The surface covered by the binder was a patchwork of loops, helix segments and strand residues on a thioredoxin family protein from the Acinetobacter calcoaceticus/baumannii complex. It offered nonpolar side chains alongside charged groups and exposed backbone. The starting design, an 83-residue minibinder, met it with helices 1 and 2. All structures and outcomes described here were computed, by predicting each complex and assessing its interface, and none was measured.

Target sequence: MGLYISEPAQTKRTLTLYSSTVCSPCKTIKPILEKQMLGRVTEYHVLTIDPNNIEPEIKKQFEEAGVTQVPTLICKEDGKEVGRLSGYSGVRPLLDVLKAWEVI

Starting binder sequence: SHILRAFQIFVFRFAMSYQDLYNKLKKKDKKLAKKFKKFYKRVIKLFKKAQKMPDKEMEKLHNKLKKEYKKIMKKVLKKTAND

In silico complex, binder last:
């Protein structure tokens, strides 16, 4: 028992949704993710492209992540990508992936 | 759907390149820049509507817009070449 260390450093996990203002499946997935990620240790972030006013920094983050479609979910552990889900194929596959990534 | 995904990728790639090309084009050919902007806005508007279309109609629209895209991009890239 590591009592001289109160607790080991926790793995930092983030979940980022890459989205667009003109994306019908993104509209479906957002409320599901908001509900599932509420109160979780995993940090949840949403990056949204508006094709009518693309912010340069958001564009850069999409490019750096290699995101070529929306919605795309990327899970990182200590800053390293451990998985991604591109597109939306229903609530069951989404929840299965979230469980596999241990973010829920 | 397979067609929605392809259409979305097309629109996404166009969106990611649009602003830089428009800014360059505006300095070299304002008339073409205005046409390019109108076409881009129409693509975004039609894509928003297309997401609720049956796959056959969506595919026809996607193919039409890709053809129009190729035509206008030929002119845009010619005018924005820096070499």

Each trial made one substitution in the best design so far, which at first was the starting design.

## Trial 1: F12W

In binder helix 1, F12 rested against the target's F62, V67 and T68. Replacing it with tryptophan was predicted to destabilize the complex severely. The variant could not be placed reliably on the target, which suggested that the larger indole did not fit the space occupied by the phenyl ring.

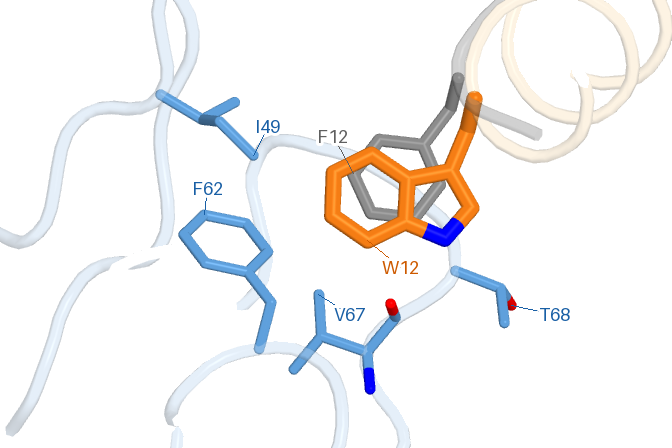
Close-up of F12W, with the old side chain in gray, the new one in orange, and target residues I49, F62, V67 and T68 in blue. Dashes in these pictures mark polar contacts in a single prediction; some don't hold up in repeat predictions, and the text doesn't count them.

## Trial 2: I44R

I44R put arginine in place of a helix 2 isoleucine that lay against the target's P51. Predicted affinity fell steeply, and no dependable binding arrangement emerged. A compact hydrocarbon suits the nonpolar ring of proline, and a long, charged side chain was probably costly to shield from water there.

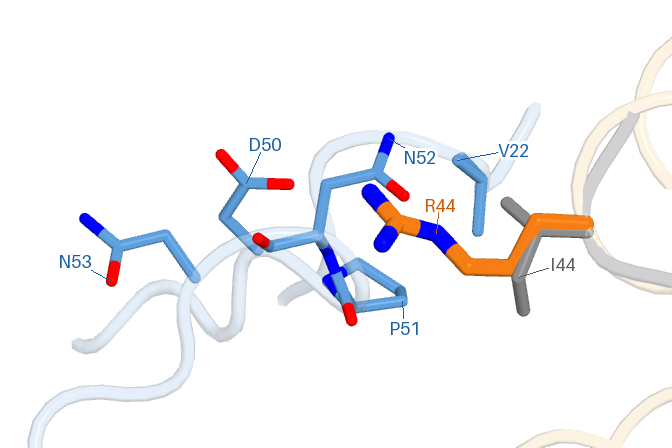
I44R laid onto the earlier design's pose, with target residues V22, D50, P51, N52 and N53.

## Trial 3: M16S

M16S shortened a helix 1 residue that leaned on the target's K59 and E63 and hydrogen-bonded to K59 through its backbone. The variant was a far poorer predicted binder, with an uncertain position on the target. Serine keeps the same backbone, so the likelier loss was methionine's reach across the carbon stems of those charged residues.

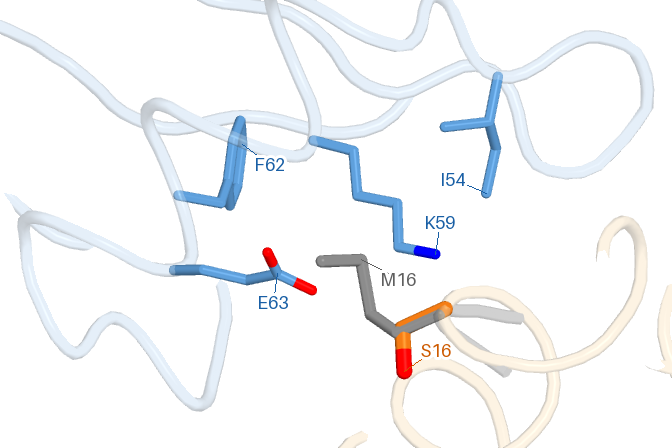
M16S superimposed on the earlier design's pose, with target residues I54, K59, F62 and E63.

## Trial 4: K41E

K41E reversed the charge of a helix 2 lysine that hydrogen-bonded to the target's N52. By the model, this design was much less likely to bind, and its contacts could not be assigned. Glutamate cannot donate a hydrogen bond as lysine does, and it may also have been repelled by D50 in the same target loop.

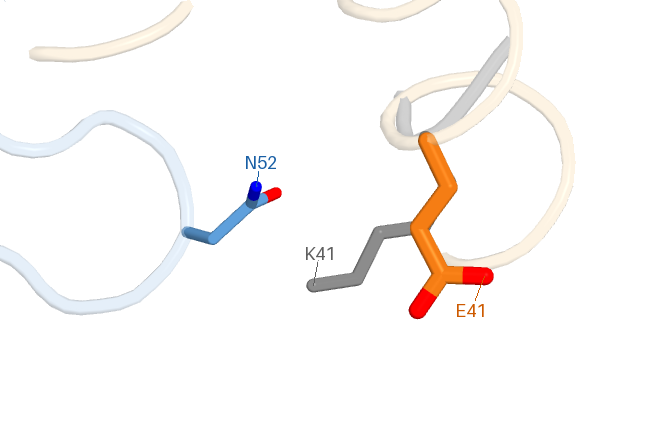
K41E beside target residue N52.

## Trial 5: Q8F

Q8, in helix 1, touched the target's V70 and hydrogen-bonded to its backbone. With phenylalanine in its place, predicted affinity dropped sharply. The model found no convincing placement, perhaps because a bulky ring with no hydrogen-bonding groups crowded the target backbone while leaving it without a polar partner.

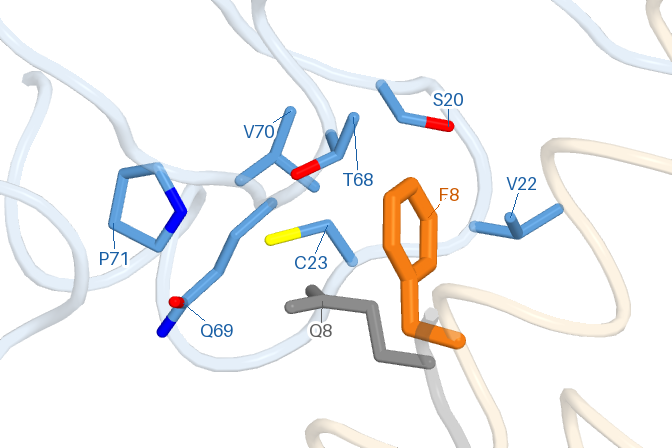
Q8F among target residues including V22, C23, Q69, V70 and P71.

## Trial 6: F47W

F47W enlarged the helix 2 ring that covered the target's V22. The substitution was predicted to destabilize the complex greatly, and the binding geometry was left unresolved. Aromatic character alone was apparently insufficient, with the shape of the indole or its polar NH a possible obstacle.

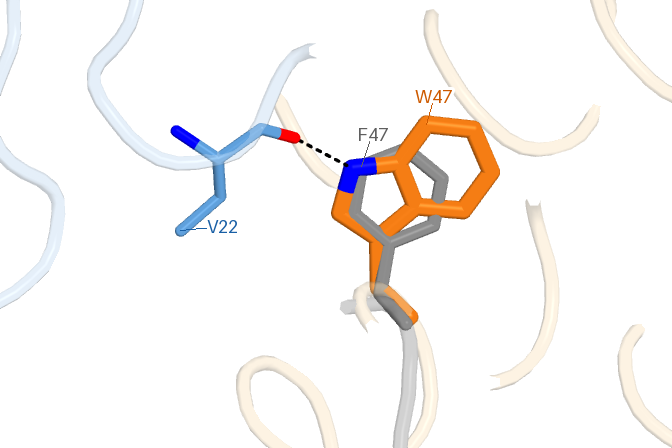
F47W next to target residue V22.

## Trial 7: F47H

F47H exchanged the same phenylalanine over the target's V22 for a smaller, more polar ring. The result was a poorer predicted binder, though the loss was less than with tryptophan. Again there was no trustworthy arrangement to inspect. Both variants were consistent with the valine favoring a plain hydrocarbon ring of phenylalanine's size.

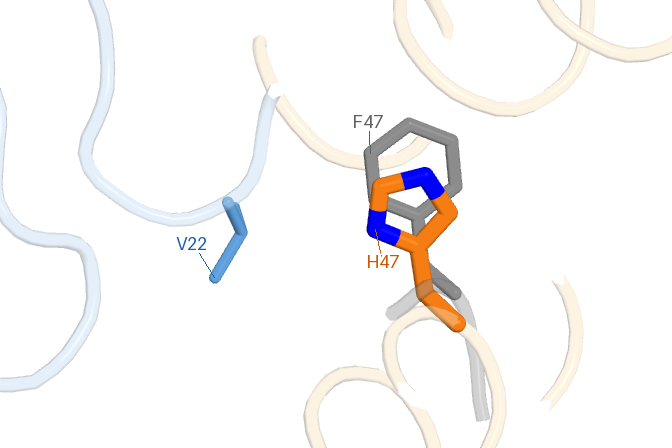
F47H next to target residue V22.

## Trial 8: I44H

Histidine replaced the helix 2 isoleucine that met the target's P51. The model rated the variant far less likely to bind and could not settle where it sat. Since arginine had fared similarly, this position seemed to need a compact, nonpolar side chain.

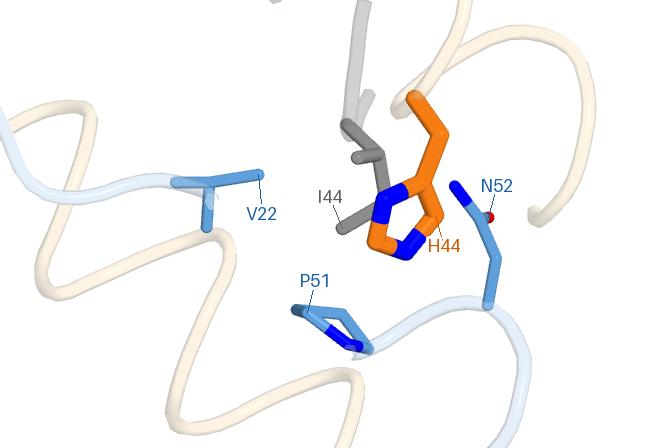
I44H with target residues V22, P51 and N52.

## Trial 9: K49E

K49E reversed the charge of a helix 2 lysine that had no persistent contact with the target. Predicted affinity was essentially unchanged. The glutamate also stayed clear of the target, and either residue was presumably comfortable in water. The starting design remained the best design so far.

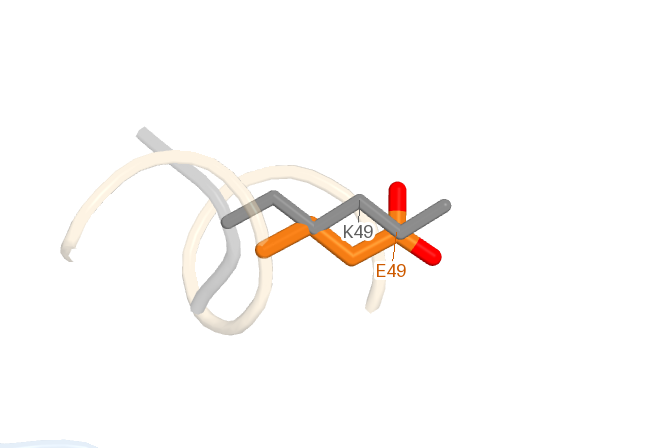
K49E, with no target residue close enough to be drawn.

## Trial 10: F12K

F12K placed a flexible, charged side chain where the helix 1 phenylalanine had met the target's F62, V67 and T68. A large fall in predicted affinity followed, with no well-defined complex. Lysine probably gave up the ring's broad packing surface while bringing a charge into a largely nonpolar site.

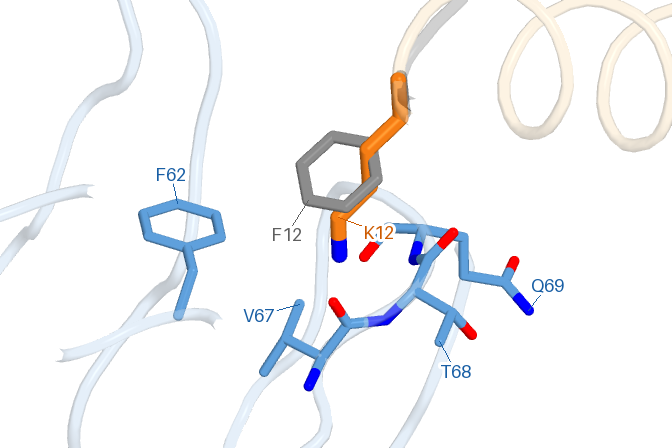
F12K laid onto the earlier design's pose, with target residues F62, V67, T68 and Q69.

## Trial 11: A15M

A15M lengthened a helix 1 alanine that only grazed the target's P51 and I54. This substitution was predicted to stabilize the complex. Methionine settled against both residues and reached the target's I49, although the binder's Q8 lost its packing against target V70. The flexible, nonpolar chain probably filled space that alanine had left empty. A15M was carried forward into the best design so far.

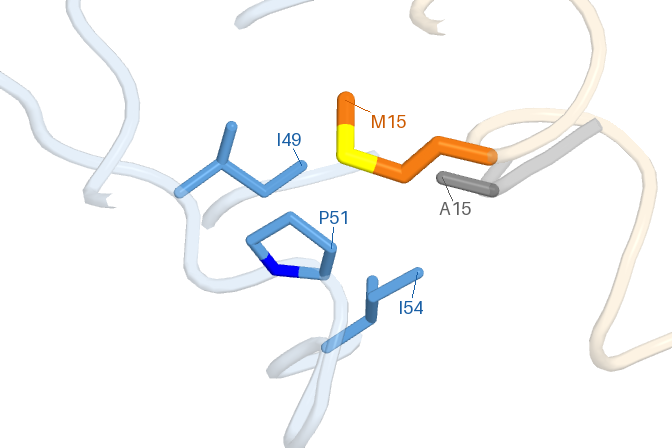
A15M with target residues I49, P51 and I54.

## Trial 12: D20W

D20, in helix 1, formed a salt bridge with the target's K59. Substituting tryptophan gave a much poorer predicted binder than the A15M design. The new ring found no lasting partner, and packing was also lost between binder F12 and target Q69 and between binder K48 and target V22. Removing the charge pair may have loosened the interface well beyond the substituted site.

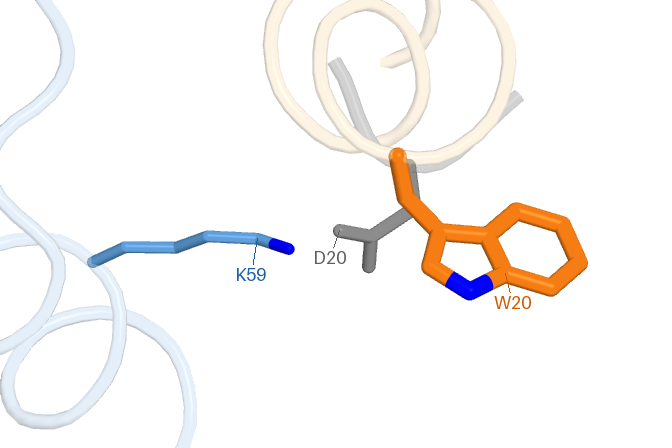
D20W beside target residue K59.

## Trial 13: I9M

I9M exchanged a branched helix 1 residue, lying against the target's Q69, for an unbranched one. By the model, binding was about as likely as before. Methionine only brushed the target's T68 and Q69. The binder's Q8 regained its packing against target V70, while its F12 drew away from target Q69 and V70. These shifts may have offset one another, and I9 was kept.

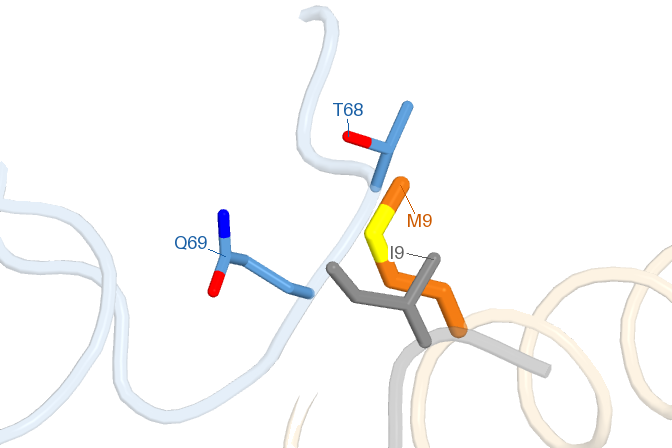
I9M with target residues T68 and Q69.

## Trial 14: F12Q

In the best design so far, F12 of helix 1 contacted the target's F62 and the loop from V67 to V70. Predicted affinity fell when it became glutamine. The new amide hydrogen-bonded to the backbone of target V67, but of the earlier packing only that with T68 survived. The polar bond apparently did not repay the lost nonpolar contact. Together with the tryptophan and lysine variants, this pointed to a site sensitive to both shape and polarity.

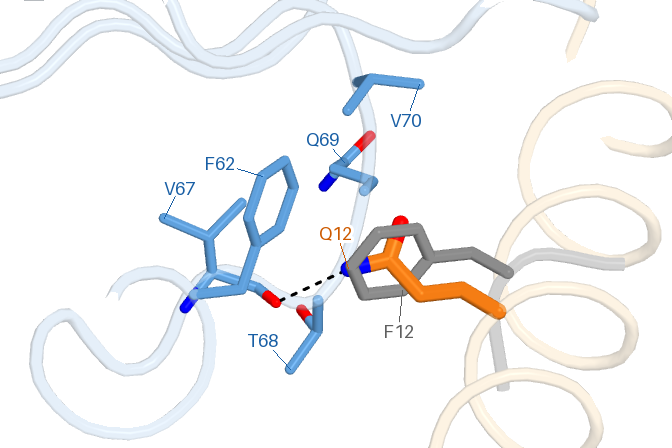
F12Q with target residues F62, V67, T68, Q69 and V70.

## Trial 15: K48E

K48E reversed the charge of a helix 2 lysine that rested on the target's V22. Predicted affinity rose. Glutamate lay against the same valine, so the contacts did not explain the gain. One possibility was reduced charge repulsion within the lysine-rich helix, though the neighboring K49E had brought no such benefit. K48E joined A15M in the best design so far.

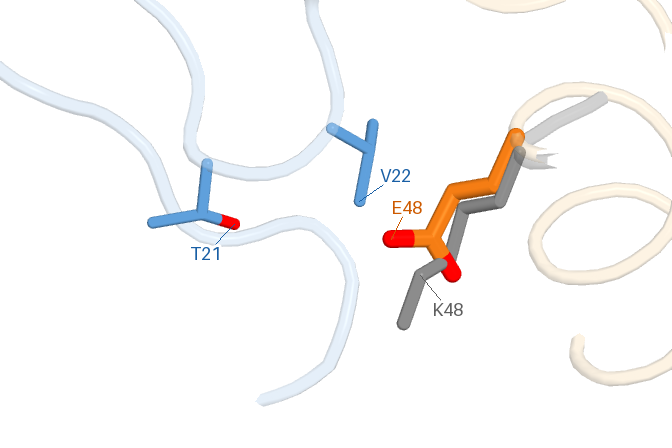
K48E with target residues T21 and V22.

## Trial 16: Q19L

Q19L put leucine at a helix 1 position where glutamine had made no regular contact with the target. The variant was a better predicted binder, and the substitution was kept. Leucine packed against the target's I54, and the binder's M16 gained contact with target F62. Lying one helical turn from M15, the leucine probably extended the same nonpolar face of the binder.

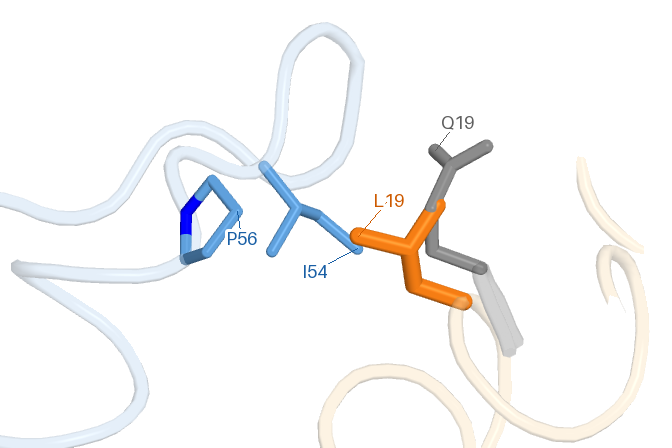
Q19L with target residues I54 and P56.

## The resulting design

The best design overall was A15M+Q19L+K48E, a far better predicted binder than the starting design, and its interface was modelled with confidence.

Final binder sequence: SHILRAFQIFVFRFMMSYLDLYNKLKKKDKKLAKKFKKFYKRVIKLFEKAQKMPDKEMEKLHNKLKKEYKKIMKKVLKKTAND

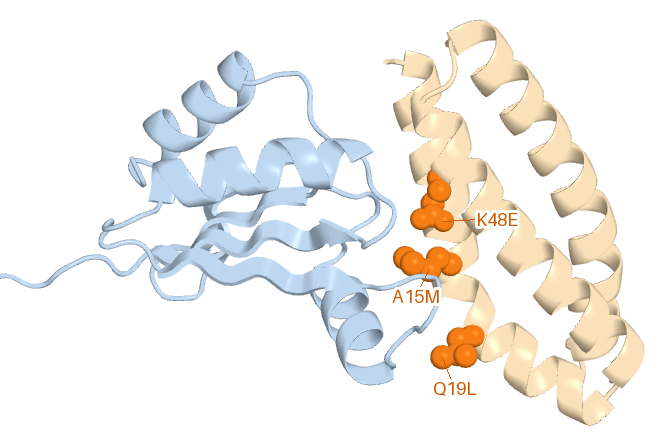
The whole final complex, with the target in pale blue, the binder in pale orange, and the side chains that differ from the start as orange spheres.

## What the target favored

The predictions favored a closely fitted nonpolar face on binder helix 1. F12 lay against the target's F62 and its V67 to V70 loop, while the long side chain of M16 spanned target K59, F62 and E63. Methionine at binder position 15 and leucine at 19 extended this face over the patch formed by target I49, P51 and I54. On helix 2, the preferred residues were isoleucine at 44, against target P51, and phenylalanine at 47, against target V22. Glutamate was favored over lysine at 48, for reasons that remained unclear.

Around this packing, the predictions favored matched polar partners: binder Q8 for the backbone of target V70, and binder D20 for target K59. The binder's R5, Y40 and Q51 also hydrogen-bonded to the target backbone in the final model, but their importance was not tested. Lysine was preferred to glutamate at binder position 41, although its bond to target N52 was not among the final contacts. The binder tolerated methionine at 9 and glutamate at 49 without predicted gain.

The changes to avoid, by the model, were polar or charged side chains at binder positions 12, 44 and 47, tryptophan in place of either F12 or F47, a short polar residue at 16, and aromatic rings in place of the polar partners at 8 and 20. Added nonpolar surface helped predicted affinity where the original side chain had left a nearby hydrophobic patch largely uncovered.